User: How does a binder grip a surface where small nonpolar side chains and a tryptophan lie among arginines and glutamates? The target is a winged helix-turn-helix domain-containing protein from Solirubrobacterales, and the binder is a nanobody.

Target sequence: MTVPTDAESPYGRPARDRTVLQALVDEPGATLEQLAAATGIAARVLAPTLWRLEEERRVVHEAHRWFATEE

Starting nanobody: QVQLQESGGGLVQAGGSLRLSCAASGSTDWIFAMGWYRQAPGKEREQVAGIVGDDYTKYADSVKGRFTISRDNDTVYLQMNSLKPEDTAVYYCAAKVLDEDNLDYYYTYWGQGTQVTVSS

Backbone model:
């Protein structure tokens, strides 16, 4: 969680964000559990990632399903 | 399954500072976001500050530049500077926690609240 410093890693936050967004392009409406299976990223890491991306208006969710937004 | 204990509220003069703390206990490994909300009499509860994961912060416009949220493991803090009478409210700590038995769902847990009173 806080111990890994995502901002300083080549596979930190920007790479993780890209992976999650690409997974949602590949399967719109995926649930968190489906995203974990597709990406190999643990749910405890995916949840804060998805909720942050929603705060940034880059994803939305409805009925537990996640969607990448368009500008 | 998660308990939240707030501390640090009280009476302070306008322009003063307070630091609120909220310690989470229980099944805290599944907390993915924490935050502070406030409710003044006759008003709706509003989010004052939030932290998603360990480091993504968000603030209400009315407190930007004056309040700082931070998190150290399972304790979240709200540093409140340049307090105004309008900041008078009950402040609540909240945590969003994944349901480990159904990862598509989460629960929000609330503390009992701590009173902050800012006098002129």
């Amino acid at each position: 969680m806080t111990v890994p410093t995502d901002a300083e890693s080549p596979y930190g936050r920007p790479a993780r964000d890209r992976t999650v967004l690409q997974a949602l392009v590949d399967e719109p409406g995926a649930t968190l559990e489906q995203l974990a299976a597709a990406t190999g990223i643990a749910a405890r890491v995916l949840a804060p990632t998805l909720w942050r991306l929603e705060e940034e208006r880059r994803v939305v969710h409805e009925a537990h399903r996640w969607f990448a937004t368009e500008e | 399954q998660v308990q939240l204990q707030e501390s640090g509220g009280g009476l302070v003069q306008a322009g003063g500072s307070l630091r609120l703390s909220c310690a989470a206990s229980g099944s805290t490994d599944w907390i993915f976001a924490m935050g502070w909300y406030r409710q003044a009499p006759g008003k709706e509860r509003e989010q004052v500050a939030g932290i998603v994961g360990d480091d993504y912060t968000k603030y209400a416009d009315s407190v930007k530049g004056r309040f700082t949220i931070s998190r150290d493991n399972d304790t979240v803090y709200l540093q409140m500077n340049s307090l105004k009478p309008e900041d008078t409210a009950v402040y609540y700590c909240a945590a969003k926690v994944l349901d480990e038995d159904n990862l598509d769902y989460y629960y929000t847990y609330w503390g009992q609240g701590t009173q902050v009173t800012v006098s002129s």

Reply: It has to cover the greasy patch while leaving nearby charges paired or in water. Here the nanobody's CDR1 and CDR2 loops meet the helix bearing target A47, P48 and W51, while CDR3 also reaches target L32, E33 and H64. Numbering is sequential along each chain, with no antibody scheme. All structures and binding changes here are computed, not measured.

User: The starting nanobody is the running best. Its L98 rests on target A43 and A47, D104 hydrogen-bonds to the target backbone at L32 and E33, and Y106 meets target W51. Does L98A/D104Q/Y106L improve, impair or maintain binding?

Reply: It is predicted to impair binding severely, and no reliable complex emerges. Shrinking two packing residues while neutralizing a hydrogen-bond acceptor may loosen CDR3.

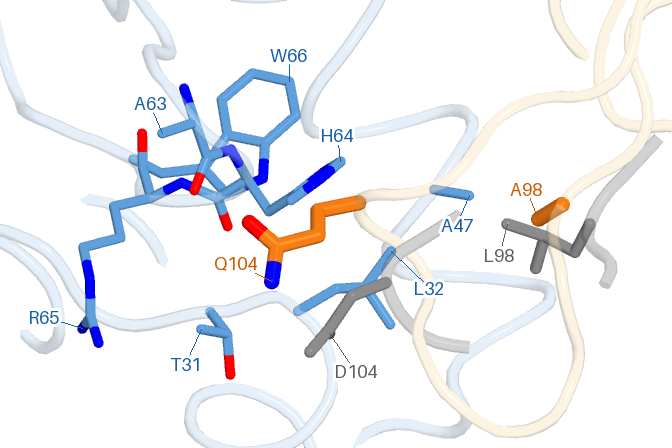
D104Q/L98A overlaid on the earlier pose, with old side chains gray, new ones orange, and target residues including L32, A47 and H64 blue. The close-ups each come from a single predicted structure, whose polar contacts are dashed; the description keeps to bonds found in a majority of the models.

User: In CDR1, W30 lies against target R44 and F32 covers target A47, P48 and W51. In CDR2, D55 pairs with target R13. Does W30Y/F32I/D55Q gain or lose affinity?

Reply: It loses a great deal of predicted affinity, and its placement is uncertain. Glutamine cannot keep the salt bridge, which may contribute, but the edits cannot be separated.

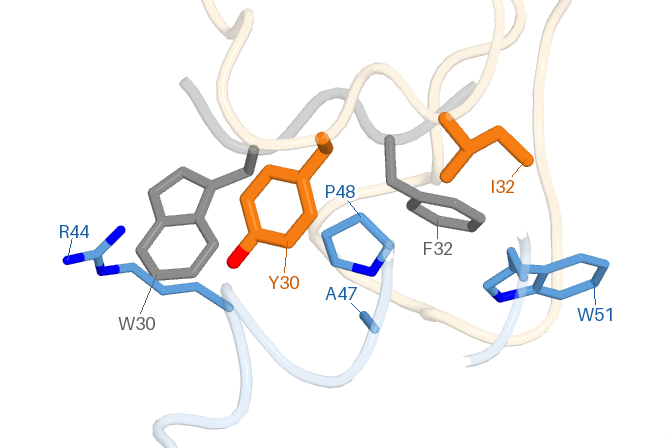
F32I/W30Y beside target R44, A47, P48 and W51.

User: F32T/D55E/L103F changes binder F32 and D55 again, plus CDR3's L103, which touches target A43. What happens to binding?

Reply: Predicted binding drops sharply, with no dependable contacts to inspect. The charge survives, so the cause may be glutamate's extra reach, threonine's polarity or phenylalanine's bulk.

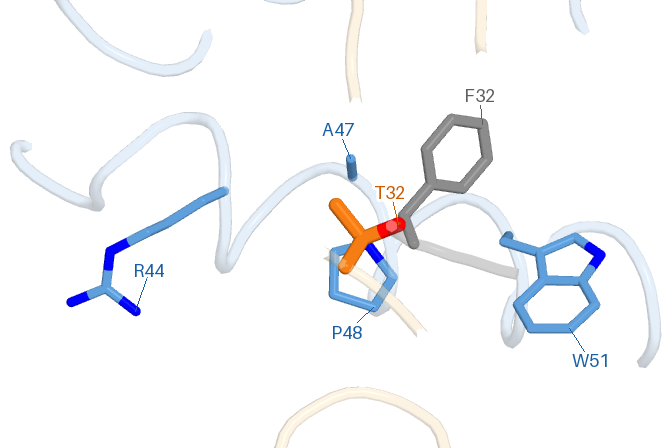
F32T near target R44, A47, P48 and W51.

User: Binder F32 covers the nonpolar patch, D54 has no steady partner, and K96 grazes target W51. Does F32W/D54N/K96H undermine what the running best does well?

Reply: Yes, badly, in the prediction. The bound arrangement is unresolved. Tryptophan might crowd the patch, or the peripheral edits might alter loop shape.

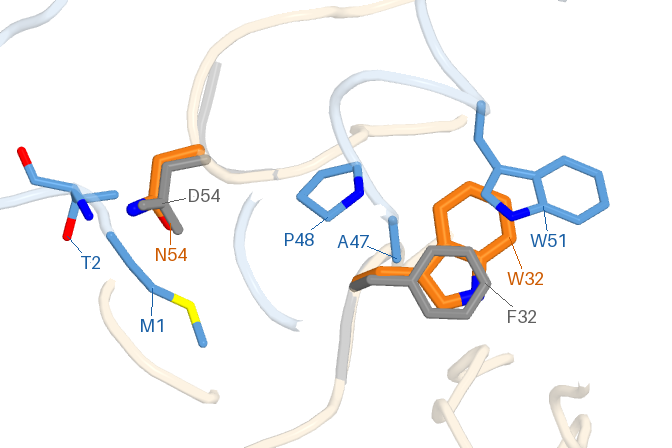
F32W/D54N overlaid on the earlier pose, with target M1, T2, A47, P48 and W51.

User: Binder Y56 lies across target R52, E55 and E56, L103 meets target A43, and Y105 meets target H64. Estimate the effect of Y56S/L103F/Y105G.

Reply: It is expected to impair binding greatly, leaving no trustworthy complex. Serine probably cannot span the long side chains that tyrosine covers, and glycine may make CDR3 too flexible.

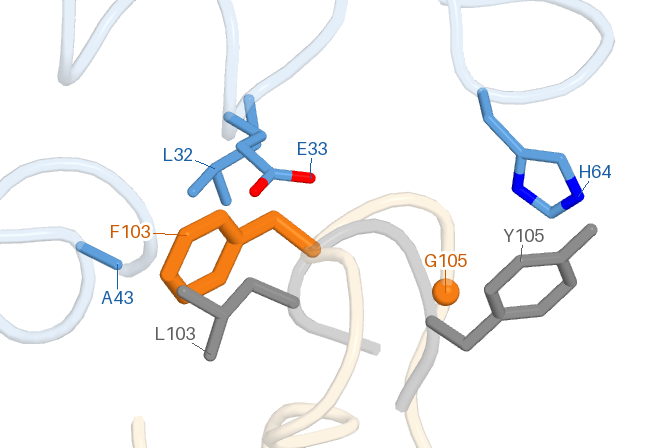
L103F/Y105G superposed on the earlier pose, near target L32, E33, A43 and H64.

User: Does F32L/Y105G, which removes the binder's rings from the nonpolar patch and from target H64, gain or lose affinity?

Reply: Computed affinity falls steeply, and the new contacts are unknown. Y105G appears in both this round and the previous one, but never alone, so it remains only a suspect.

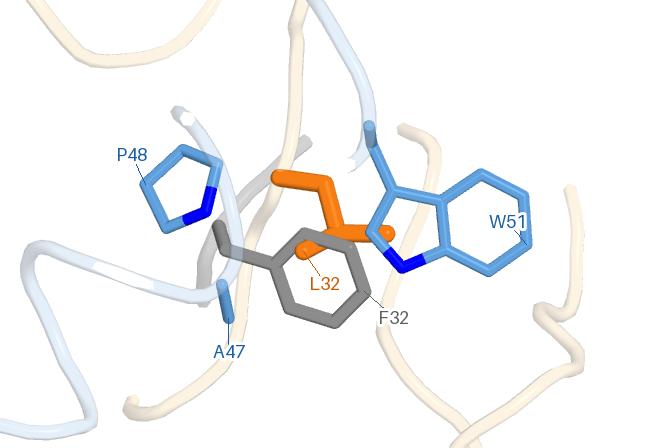
F32L against target A47, P48 and W51.

User: CDR2's V52 nestles against target P48, W51 and R52. Binder D104 touches target T31 besides making its backbone bonds. What happens with V52Y/D104G?

Reply: Modelled binding decreases greatly, with no settled placement. Tyrosine may be too large for valine's space, and glycine has no side chain to accept hydrogen bonds.

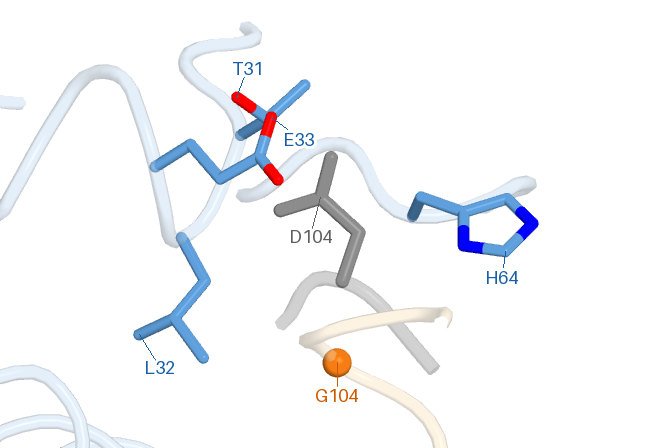
D104G beside target T31, L32, E33 and H64.

User: V52D/L103P/D104S alters those same positions and the binder's contact with target A43. Does it undermine the running best?

Reply: Yes, predicted binding is far weaker. No clear interface shows why, though burying a charge against target P48 and W51 could be costly, as could losing the binder's D104 carboxylate.

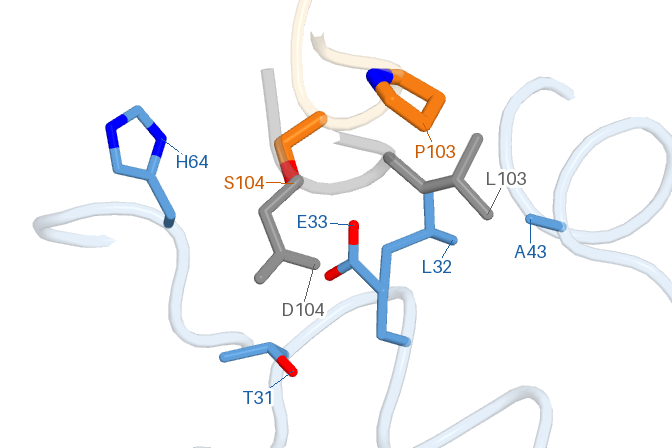
D104S/L103P with target T31, L32, E33, A43 and H64.

User: Binder L98 sits on target A43 and A47, and Y105 on target H64. Does L98K/Y105F improve, impair or maintain binding?

Reply: The prediction is a heavy impairment, and the geometry is uncertain. Lysine's charge may suit the alanines poorly, though the missing tyrosine hydroxyl cannot be ruled out.

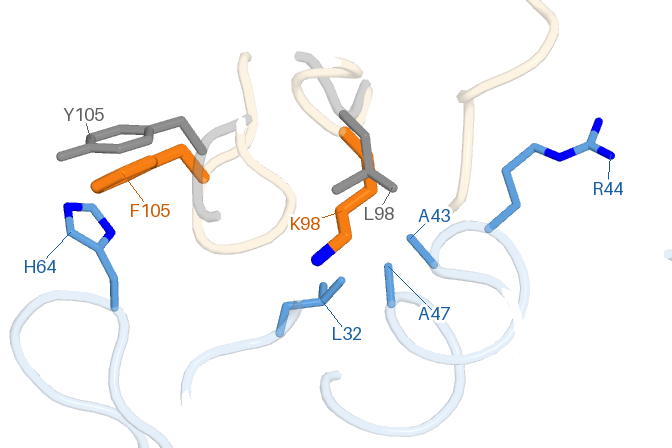
L98K/Y105F overlaid on the earlier pose, near target A43, R44, A47 and H64.

User: Binder K96 only brushes target W51, while Y105 leans on target H64. Tell me whether K96R/Y105N gains or loses affinity.

Reply: It is expected to lose much of its affinity, and no credible complex appears. The modest original contacts do not explain so large a drop.

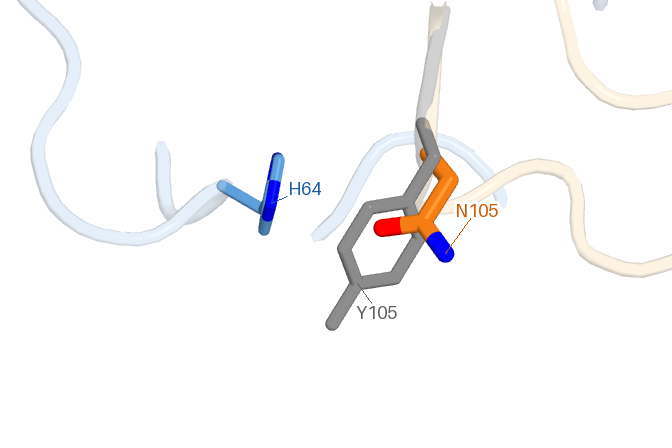
Y105N next to target H64.

User: Suppose F32D/D104S replaces the binder's ring on the nonpolar patch and its acceptor for the target backbone. What happens to binding?

Reply: Predicted binding falls a long way, without a defined interface. Aspartate would probably pay to shed water at the patch, and serine may hold the backbone less well.

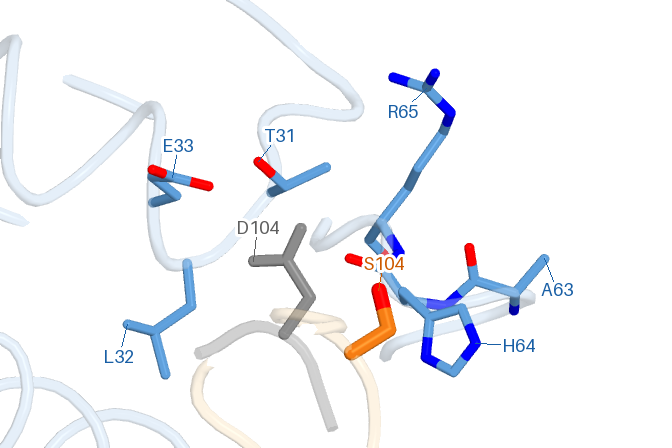
D104S superposed on the earlier pose, with target T31, L32, E33 and H64.

User: Binder D54 lacks a steady contact, Y56 covers target R52, E55 and E56, and D104 bonds to the backbone near the like charge of target E33. Does D54P/Y56W/D104E undermine that arrangement?

Reply: Yes, modelled binding is much poorer, and the placement is unreliable. Glutamate keeps the possible repulsion and may overshoot the backbone, while proline or tryptophan could distort CDR2.

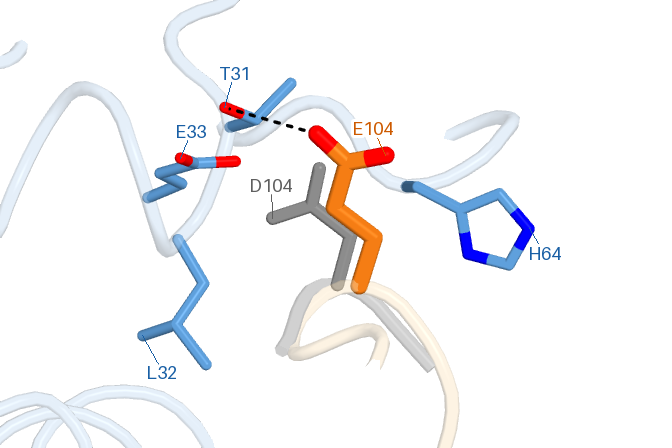
D104E near target T31, L32, E33 and H64.

User: CDR1's I31 has no lasting target contact, while binder L98 and L103 share target A43, and L98 also meets target A47. Estimate the effect of I31N/L98D/L103I.

Reply: It is predicted to impair binding severely, with no clear bound structure. Variants with either charge at binder position 98 now fare poorly, suggesting a nonpolar preference, although both carry other edits.

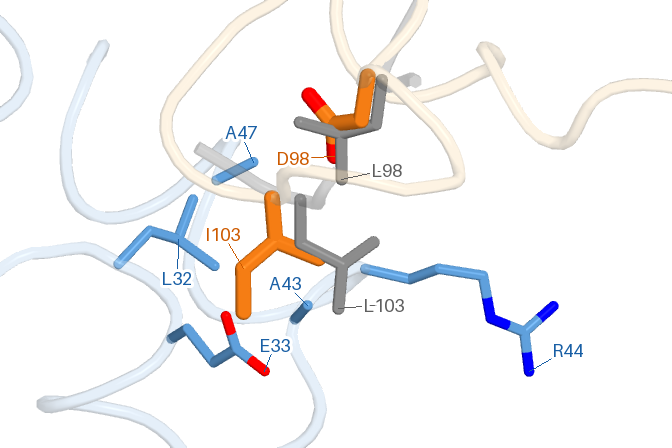
L103I/L98D overlaid on the earlier pose, near target L32, A43, R44 and A47.

User: Binder D55 and K58 form salt bridges with target R13 and E55 respectively, and binder Y56 also lies against E55. Does D55W/Y56D/K58S gain or lose affinity?

Reply: Predicted affinity plunges, and the new contacts cannot be assigned. Plausibly, the cost comes from removing both charge pairs and placing an acid beside target E55 and E56.

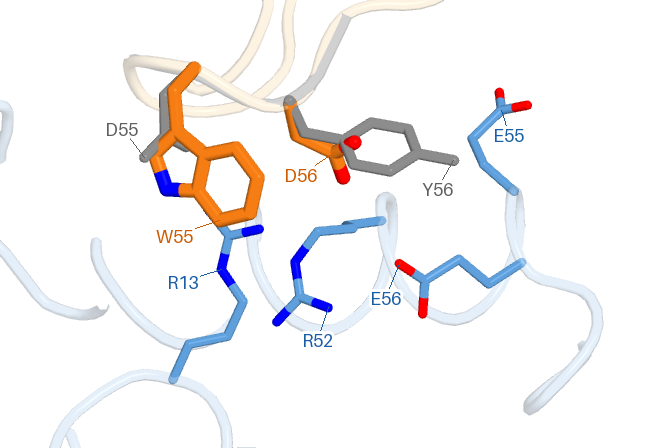
D55W/Y56D superposed on the earlier pose, with target R13, R52, E55 and E56.

User: Binder G53 just skims target P48, as binder K96 does target W51. What happens with G53P/K96F?

Reply: Computed binding decreases sharply, leaving no convincing complex. Such light contacts explain little; proline may forbid a backbone shape that glycine allows.

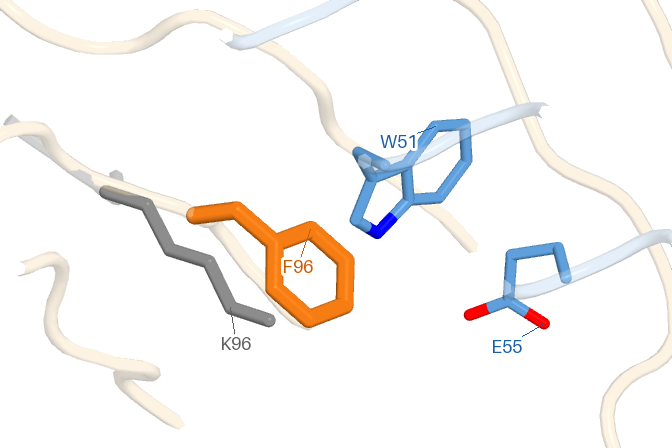
K96F beside target W51 and E55.

User: Binder V52 fits against target P48, W51 and R52, K96 grazes that tryptophan, and N102 has no steady partner. Does V52Y/K96R/N102D undermine the running best?

Reply: Yes, expected binding is far worse, with no reliable placement. V52Y again accompanies a loss, consistent with crowding, but so does K96R. The starting nanobody remains the running best.

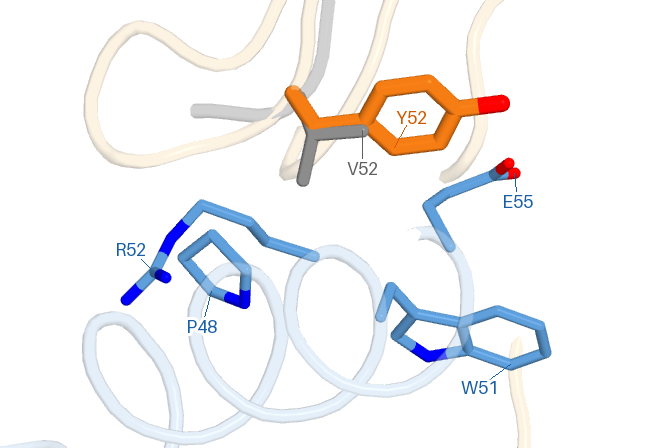
V52Y overlaid on the earlier pose, among target P48, W51, R52 and E55.

User: Binder F32 covers target A47, P48 and W51, L103 touches target A43, and Y105 rests on target H64. Does F32I/L103P/Y105D improve, impair or maintain binding?

Reply: It is predicted to improve binding greatly, and all three edits carry forward in the new running best. Binder I32 keeps target A47 and W51 but gives up P48. P103 touches target E33 as well as A43, and D105 hydrogen-bonds to target H64. Elsewhere, binder K96 settles against target W51, L98 gains target L32 and R44, and D104 leaves target T31.

Proline may stiffen CDR3 in a useful shape while aspartate gives the histidine a polar partner, though no edit can take sole credit. F32I and L103P each appear in earlier losing rounds, so those losses evidently depend on the accompanying changes.

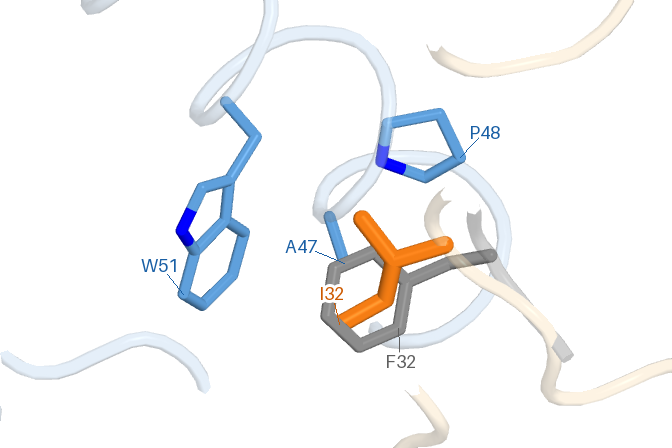
F32I with target A47, P48 and W51.

User: Now binder I32 touches target A47 and W51, K96 also meets W51, and Y56 spans target R52, E55 and E56. Does I32S/Y56L/K96Q gain or lose affinity?

Reply: It loses heavily in predicted affinity, so the running best stands. The interface is unresolved, but thinner cover around target W51 and the loss of tyrosine's broad ring are plausible causes.

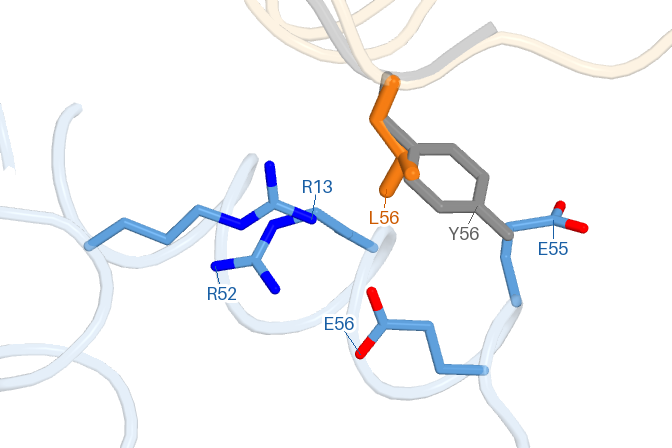
Y56L superposed on the earlier pose, near target R13, R52, E55 and E56.

User: With binder I32 on target A47 and W51, and V52 on target P48, W51 and R52, what does I32F/V52I do to binding?

Reply: Predicted binding increases, and both edits are kept. The restored F32 regains target P48, while I52 keeps valine's partners. Binder K96 no longer presses on target W51, and Y106 loses a hydrogen bond to target H61. Fuller nonpolar packing probably outweighs those losses, though either edit could be responsible.

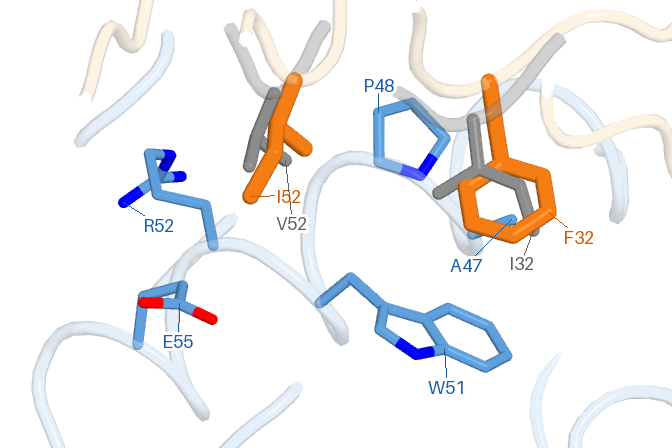
V52I/I32F against target A47, P48, W51, R52 and E55.

User: Which design is best overall?

Reply: That one, which differs from the start by V52I/L103P/Y105D. It is predicted to bind far better than the starting nanobody, and its interface is modelled with confidence.

Final nanobody: QVQLQESGGGLVQAGGSLRLSCAASGSTDWIFAMGWYRQAPGKEREQVAGIIGDDYTKYADSVKGRFTISRDNDTVYLQMNSLKPEDTAVYYCAAKVLDEDNPDDYYTYWGQGTQVTVSS

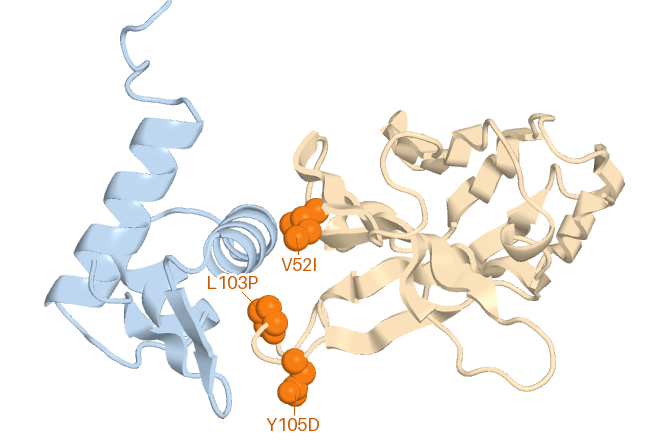
The whole final complex, with the target pale blue, the binder pale orange, and the V52I/L103P/Y105D side chains as orange spheres.

User: What does this target want from a binder?

Reply: The predictions favor a snug nonpolar center, with binder F32, I52 and Y106 around target W51, and L98 against target L32, R44 and A47. At the rim they favor keeping aromatic rings on long charged side chains, W30 on target R44 and Y56 on target R52, E55 and E56, along with the salt bridges from D55 to target R13 and K58 to target E55. In CDR3 they favor a rigid P103 together with two short acids, D104 for the target backbone at L32 and E33, and D105 for target H64.

They disfavor combinations that put charge at binder positions 32, 52 or 98, put tyrosine at 52, or replace D55, Y56 or D104. Every round changes several residues, so these preferences apply most firmly to the combinations, and an edit from a losing set may still work in different company.